# Changing a nanobody against ClpS, step by step

The target is a cyanobacterial ClpS, an adapter protein that delivers substrates to the ATP-dependent Clp protease. The site is a helical surface where methionines and valines lie among glutamates and other polar residues, and the binder is a nanobody of 112 residues. All structures and binding effects described here came from evaluating computer-modelled interfaces, and none was measured.

Target sequence: MSTQVINKPDTKSNTKRRHDPGYKVLLHNDSYNTMEYVVQVLMETVSLSEPQAVSVMMETHQTGVGLVTTCALEHAEFYCESLKSRGLTSTIEPAE

Starting nanobody: EVQLVESGGGLVQAGGSLRLSCVASGILDSDNPLAWYRQPPGNERDWVATITRESTFYADSVKGRFTVSRDNAKNTLYLQMNSLEPEDTATYYCWDFSRKIWGQGTLVTVSS

In silico complex, binder last:
């Protein structure tokens, strides 16, 4: 059973760049969400393993910002919105 | 099922040192993140330190004074506490992120 949603091909009519480093999905620290909740959301929405989710959560807590993953723009936008829909603070930025 | 048992708590004078242990009754995978939390009297449980496979992390209030470590052969998590202050008085708990279990706690009292 597939739950994968196939997005529209290239909504910007752009050409794929041969050297595209992708986009970073960032998580920002907040004072409302527990560490355990952040880990749970990362595993559920971004499919991080539990050790990866804990590492991202701890980096976010210690430094103020953590790198969730780096991926193509459409996926980065999807992850960012998913994290925000779960009550977390997230942004994306070009990897370079 | 796996249980976590903390030990090593006690009464210590300010400036002193204490080493806490948390022994798991089952096998600890070295990839499993583990943490120490503490609950001061009448307050909520606060995060203290976390150890992952490759890194350690500390709350600002303990950084430089506390060291978390693990001995996977002994299924044991440690917290070395140096330069203890009265504000460190609390019940200390270990936490297993993977199994989502707490230990029973061990009381640390730091006197002036």
């Amino acid at each position: 059973m597939s739950t994968q949603v196939i997005n529209k091909p290239d909504t910007k009519s752009n050409t794929k760049r041969r050297h595209d480093p992708g986009y970073k999905v960032l998580l920002h620290n907040d004072s409302y969400n527990t560490m355990e909740y952040v880990v749970q959301v990362l595993m559920e929405t971004v499919s991080l393993s539990e050790p990866q989710a804990v590492s991202v959560m701890m980096e976010t807590h210690q430094t103020g910002v953590g790198l969730v993953t780096t991926c193509a723009l459409e996926h980065a936008e999807f992850y960012c919105e998913s994290l925000k829909s779960r009550g977390l603070t997230s942004t994306i930025e070009p990897a370079e | 099922e796996v249980q976590l048992v903390e030990s090593g708590g006690g009464l210590v004078q300010a400036g002193g040192s204490l080493r806490l242990s948390c022994v798991a009754s089952g096998i600890l995978d070295s990839d499993n993140p583990l943490a120490w939390y503490r609950q001061p009297p009448g307050n909520e449980r606060d995060w203290v330190a976390t150890i992952t496979r490759e890194s350690t992390f500390y709350a600002d209030s303990v950084k430089g004074r506390f060291t978390v470590s693990r001995d996977n052969a002994k299924n044991t998590l440690y917290l070395q506490m140096n330069s203890l202050e009265p504000e460190d008085t609390a019940t200390y708990y270990c936490w297993d992120f993977s199994r989502k279990i707490w230990g029973q706690g061990t009381l640390v009292t730091v006197s002036s």

Residues are numbered sequentially along each chain, without an antibody numbering scheme. In the starting model, the nanobody reached the site with all three CDR loops and with framework residue W47, which lay against the target's M35, M58 and H61. A script chose the changes, and each step was built on and compared with the working design, the best one up to that point.

1. Y58L replaced a CDR2 tyrosine whose backbone formed a hydrogen bond with the target's Q62. Predicted affinity was about the same, and the tyrosine stayed. Leucine kept the hydrogen bond, as one might expect of a contact made through the main chain, although the nanobody's W95 lost its contact with the target's E36. The aromatic ring at position 58 appeared to be dispensable.

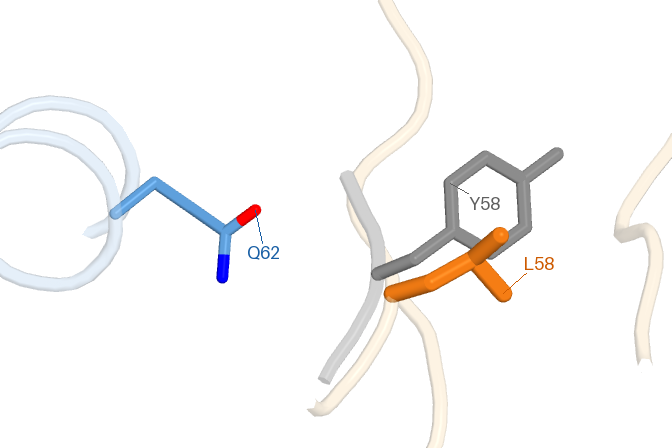
Y58L beside the target's Q62, with the old side chain in gray, the new one in orange and target residues in blue. Each close-up shows one of several predicted models, with close polar atoms joined by dashes; the text follows the consensus of the predictions, so the two can differ.

2. F57S put serine in place of the neighboring CDR2 phenylalanine, which rested against the target's M58 and Q62. The change was predicted to weaken binding greatly and was dropped. No reliable bound arrangement emerged. Methionine's flexible, sulfur-containing side chain pairs well with aromatic rings, and a small polar serine probably left it without a partner.

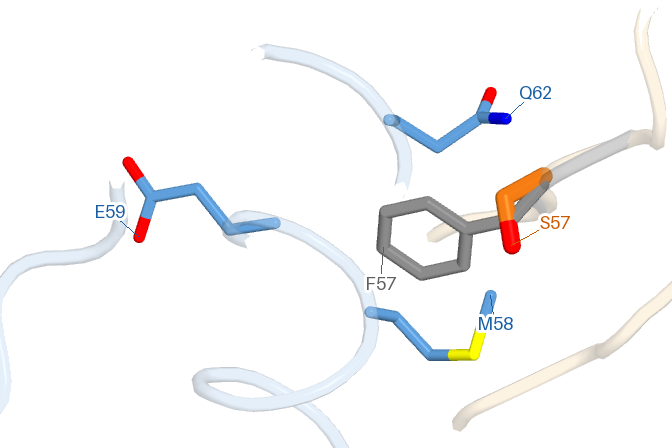
F57S laid onto the earlier design's pose, near the target's M58, E59 and Q62.

3. F57W exchanged the same phenylalanine, with its contacts to the target's M58 and Q62, for tryptophan. Predicted affinity was higher, and this became the working design. Tryptophan kept both contacts and also reached the target's S55, while the nanobody's K63 gained a hydrogen bond to Q62. The larger double ring likely helped by covering more of the helix.

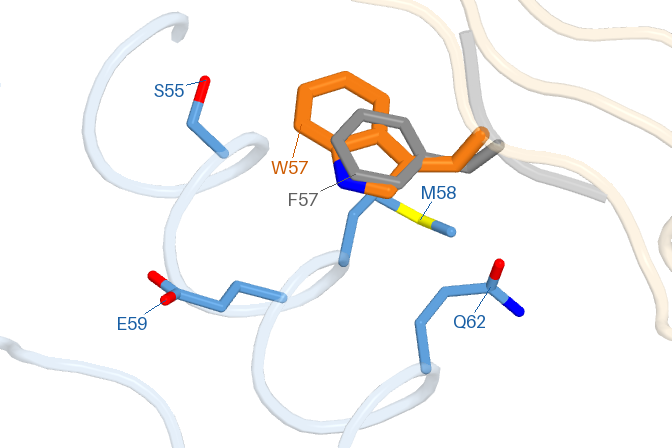
F57W with the target's S55, M58, E59 and Q62.

4. Y58K placed lysine at the CDR2 position whose backbone bonded to the target's Q62. The modelled interface deteriorated sharply, so the tyrosine remained. The variant could not be placed on the target with confidence. A backbone contact does not explain this sensitivity, but since leucine had been tolerated, the loop may prefer a largely nonpolar side chain here to a charged one.

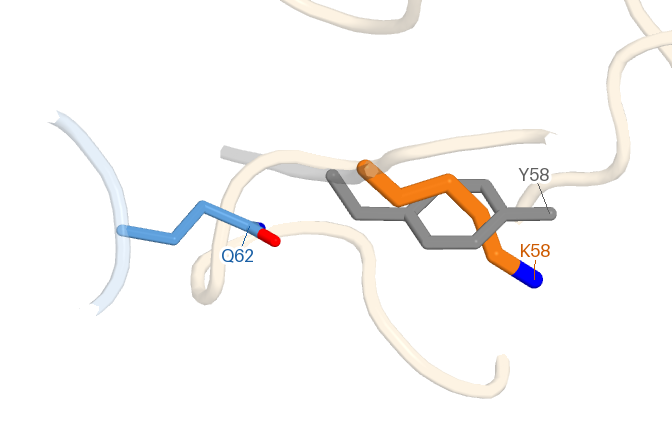
Y58K next to the target's Q62.

5. P33M/T52H altered two loops together. The CDR1 proline sat against the target's P51 and V54, and the CDR2 threonine only grazed the target's V54 and S55. The pair was predicted to impair binding severely and was not kept. There was no dependable pose to inspect. Two larger side chains may have crowded the same stretch of helix, or losing the rigid proline may have loosened CDR1, but the step could not separate the two changes.

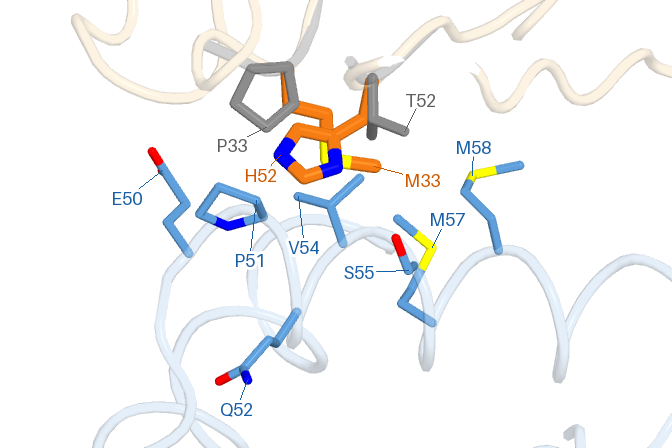
P33M/T52H laid onto the earlier design's pose, with target residues including P51, V54 and S55.

6. W57Y/F97L changed the CDR2 tryptophan that covered the target's S55, M58 and Q62, along with a CDR3 phenylalanine that touched the target's V54 and M57. Predicted affinity was far lower, and both original residues stayed. The complex had no well-defined arrangement. Each change shrank a side chain that lay on a methionine, so either or both could have been responsible.

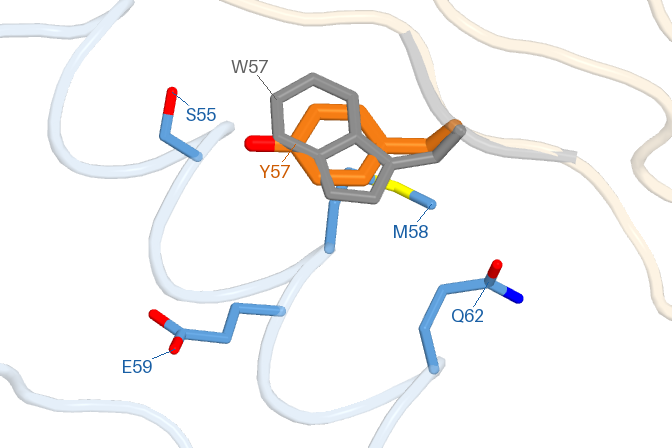
The W57Y change laid onto the earlier design's pose, beside the target's S55, M58, E59 and Q62.

7. W57N swapped the tryptophan on the target's S55, M58 and Q62 for asparagine. This was predicted to weaken binding drastically, and it was discarded. As with serine, the model found no convincing way to seat the nanobody. An amide could in principle bond with a serine or glutamine, but broad contact over the methionine seemed to matter more.

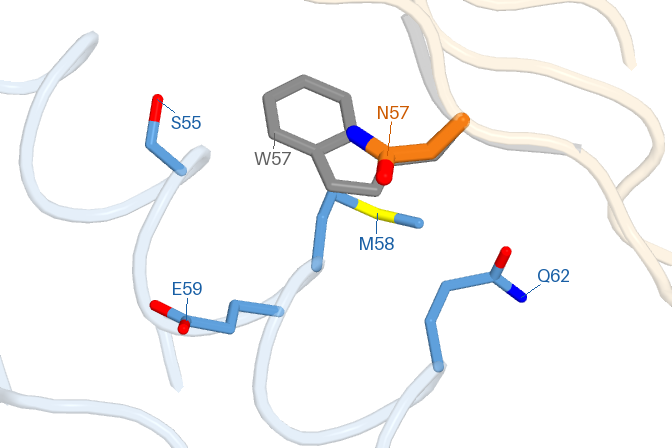
W57N laid onto the earlier design's pose, with the target's S55, M58, E59 and Q62.

8. D31N/W57F neutralized a CDR1 aspartate that just brushed the target's P51 and restored phenylalanine where tryptophan contacted the target's S55, M58 and Q62. Predicted affinity was lower, leaving the working design as it was. N31 was as peripheral as the aspartate had been, and F57 no longer reached S55. This mirrored step 3, which makes the smaller ring the likelier cause, although D31N was never tried alone.

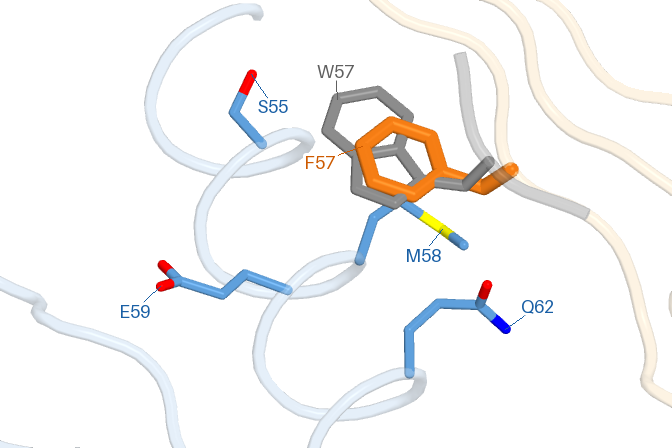
The W57F change with the target's S55, M58, E59 and Q62.

9. F97Y added a hydroxyl to the CDR3 ring lying on the target's V54 and M57. The modelled interface probably deteriorated, though the result was uncertain, and phenylalanine was retained. Tyrosine held on to V54 but lost M57. A hydroxyl is costly to bury without a hydrogen-bonding partner, and it may have nudged the ring away from the methionine.

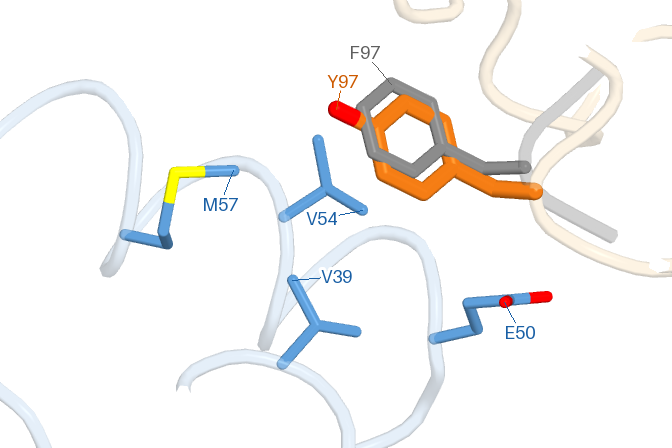
F97Y among the target's V39, E50, V54 and M57.

10. T50I replaced a CDR2 threonine in contact with the target's M58. It was predicted to impair binding and was set aside. Isoleucine still touched M58, but the nanobody adopted a different pose. Although a more hydrophobic residue might seem a natural match for methionine, the added bulk may not have fitted in the original arrangement.

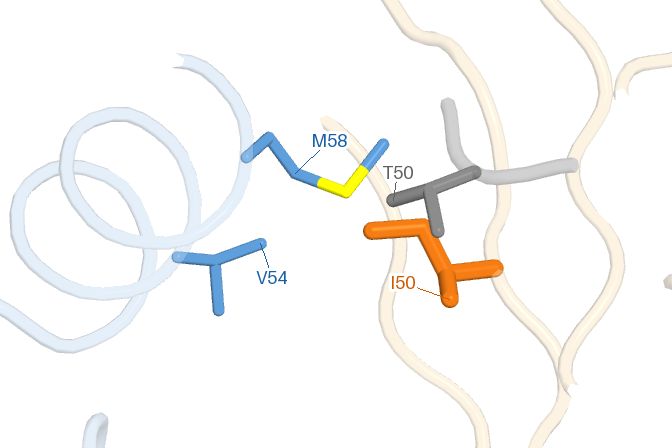
T50I beside the target's V54 and M58.

11. T50M tried a longer, unbranched side chain in place of that same threonine against the target's M58. Predicted affinity fell steeply, and threonine stayed. This time no trustworthy pose was found at all. Together with step 10, the result suggested that position 50 had little spare room, though both changes also removed a hydroxyl that may have been useful.

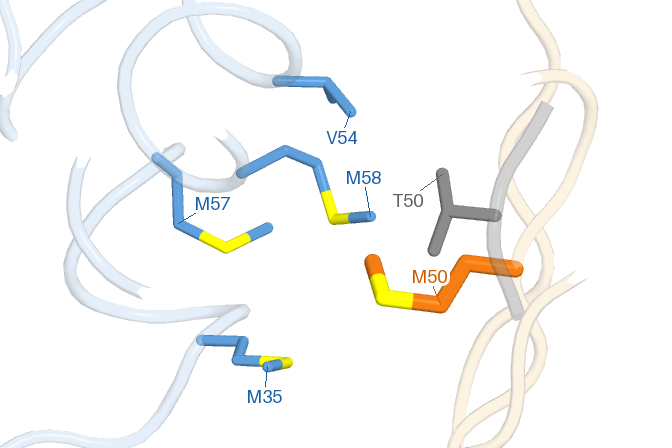
T50M with the target's M35, V54, M57 and M58.

12. S98D introduced aspartate at a CDR3 serine that was hydrogen-bonded to the target's E50. The modelled interface deteriorated badly, and the change was rejected. D98 made no stable contact with the target. The nanobody also lost its contacts from P33 to the target's P51 and from W57 to the target's S55, as well as the backbone bond from Y58 to the target's Q62. Repulsion between two carboxylates was the likely trigger, with effects that spread across the interface.

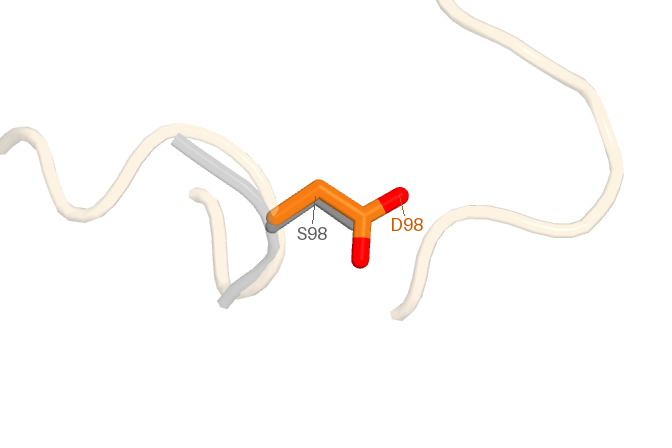
S98D with the old binder laid onto the new pose, where no target residue is close enough to be drawn.

13. Y58N/W95L changed the CDR2 tyrosine whose backbone bonded to the target's Q62 and a CDR3 tryptophan that leaned on the target's E36. Together they were predicted to weaken binding a great deal, and neither was carried forward. N58 preserved the backbone bond, but L95 hardly reached E36. The nanobody's P33 also lost the target's P51, and its K63 lost the bond to Q62. Removing two aromatics may have left the loops less well supported, though their separate effects were unknown.

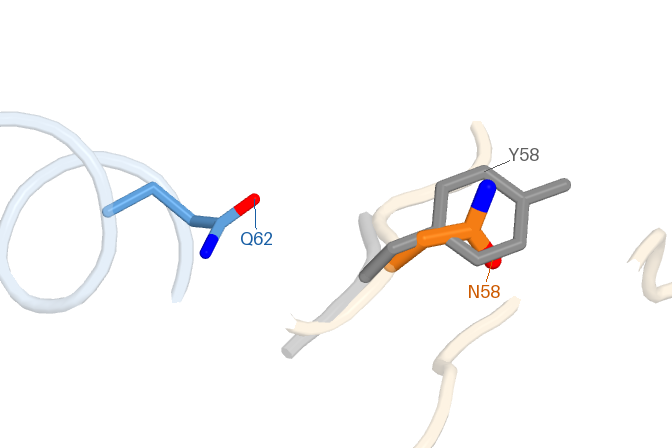
The Y58N change next to the target's Q62.

14. F97L, now on its own, replaced the CDR3 phenylalanine on the target's V54 and M57. Predicted affinity was much lower, so the ring stayed. The nanobody had no reliable placement, which meant this change was enough to account for step 6 and left the effect of W57Y unresolved. Hydrophobicity alone seemed insufficient here, perhaps because leucine lacks the reach and flat face of an aromatic ring.

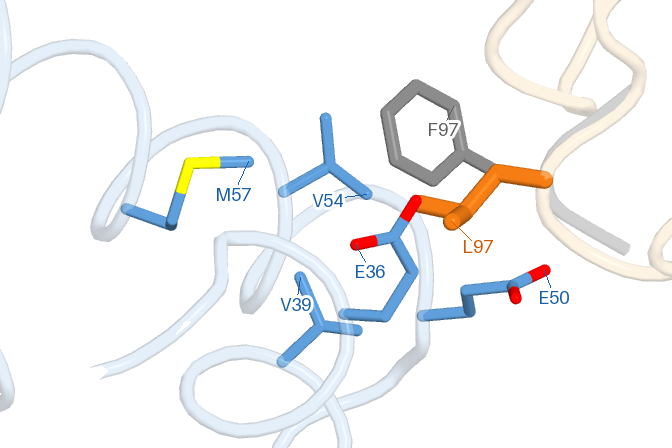
F97L laid onto the earlier design's pose, near the target's E36, V39, E50, V54 and M57.

15. S98R put arginine in place of the CDR3 serine that bonded to the target's E50. The change was predicted to strengthen binding and joined W57 in the working design. R98 formed a salt bridge with E50, lay against it and made a backbone hydrogen bond to it as well. Set beside the aspartate of step 12, this pointed to charge complementarity as the likely reason.

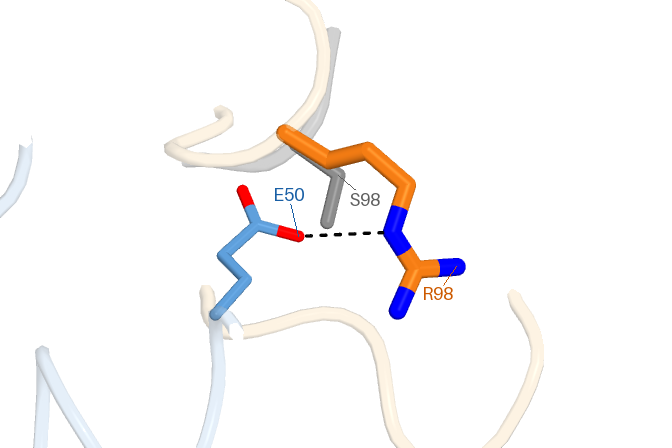
S98R with the target's E50.

16. T52V/F97W changed the CDR2 threonine that lightly touched the target's V54 and S55, and the CDR3 phenylalanine on the target's V54 and M57. The modelled interface improved, and both changes entered the working design. V52 settled against the target's P51 and V54, while W97 kept the old contacts and added the target's M35, E36 and V39. Valine offers a nonpolar surface of about threonine's size, and tryptophan can span a wider hydrophobic patch. Both plausibly helped, but neither was tested alone.

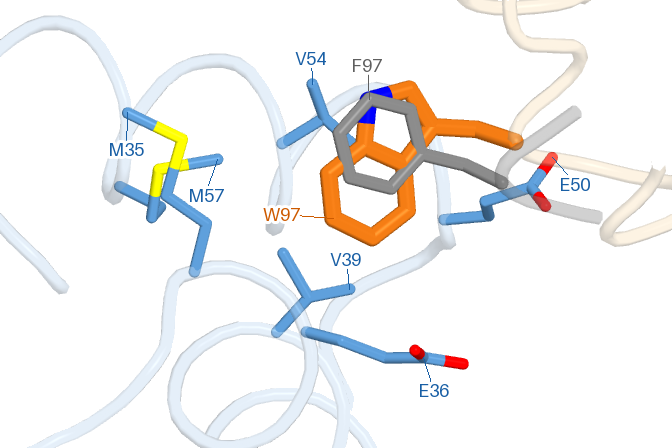
The F97W change among the target's M35, E36, V39, E50, V54 and M57.

17. Y58W/W97N enlarged the CDR2 residue whose backbone bonded to the target's Q62, and put asparagine where the CDR3 tryptophan spanned the target's M35, E36, V39, V54 and M57. The combination was predicted to impair binding heavily and was dropped. It gave no credible pose. Losing so much contact at position 97 was the obvious suspect, although this step could not rule out Y58W.

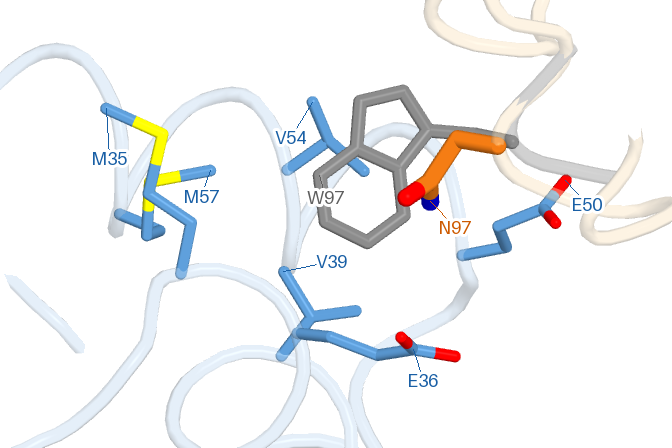
The W97N change laid onto the earlier design's pose, with the target's M35, E36, V39, V54 and M57.

18. W97N alone removed the tryptophan from the target's M35, E36, V39, V54 and M57. Again predicted affinity was far lower, and W97 was kept. The model could not settle on a bound arrangement, so this change sufficed to explain step 17, and Y58W remained unjudged. A short polar amide presumably could not cover a patch made mostly of methionines and valines.

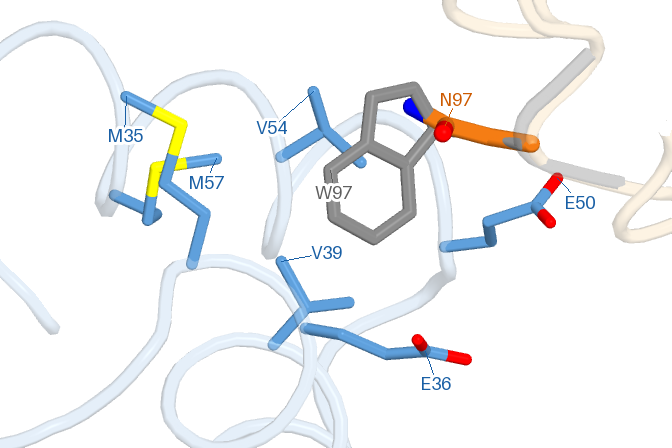
W97N laid onto the earlier design's pose, near the target's M35, E36, V39, V54 and M57.

19. P33H replaced the CDR1 proline, which by then contacted the target's E50, P51 and V54. It was predicted to weaken binding substantially, and the proline stayed. The pose shifted, with H33 bonding to the target's N33 and resting on its Y37, while the nanobody's R98 lost its backbone bond to the target's E50. Histidine was probably too large or too polar for the proline's niche, and its new contacts apparently did not make up for the displacement.

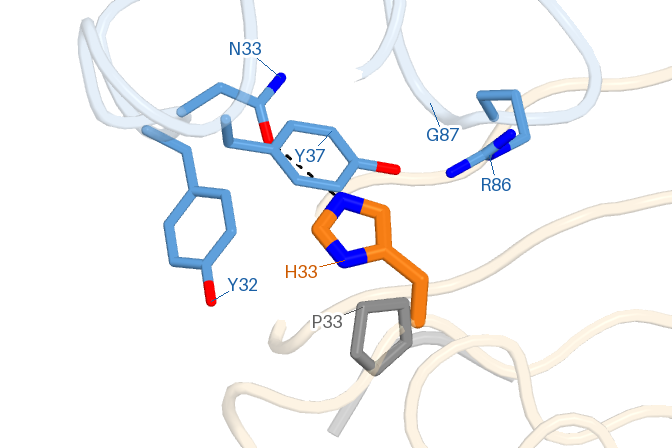
P33H with the old binder laid onto the new pose, near target residues including Y32, N33 and Y37.

The best design overall was the one from step 16, carrying T52V/F57W/F97W/S98R. Its predicted affinity was far higher than that of the starting nanobody, and its interface was modelled with confidence. In that model, W57 also formed a hydrogen bond with the target's E59.

Final nanobody: EVQLVESGGGLVQAGGSLRLSCVASGILDSDNPLAWYRQPPGNERDWVATIVRESTWYADSVKGRFTVSRDNAKNTLYLQMNSLEPEDTATYYCWDWRRKIWGQGTLVTVSS

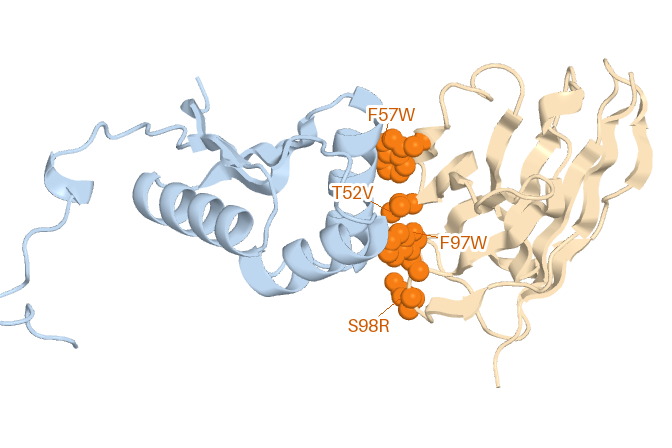
The whole final complex, with the target in pale blue, the nanobody in pale orange and the side chains that differ from the start as orange spheres.

For this target, the predictions favored two large aromatic side chains on the methionine-rich helices, with tryptophan at both positions in the best design. Binder position 57 covered the target's S55, M58 and Q62, and position 97 covered its M35, E36, V39, V54 and M57. They also favored a positive charge at binder position 98, opposite the target's E50. Around these sat compact residues, with the nanobody's P33 and V52 on the target's P51 and V54, and its T50 on the target's M58. Framework W47, never varied, lay against the target's M35, M58 and H61, and binder position 58 supplied a backbone bond to the target's Q62 with either tyrosine or leucine.

The predictions argued against small polar residues at binder positions 57 and 97, against leucine and probably tyrosine at 97, and against lysine at 58. They also disfavored bulkier replacements for the nanobody's P33 or T50, and an acidic side chain facing the target's E50.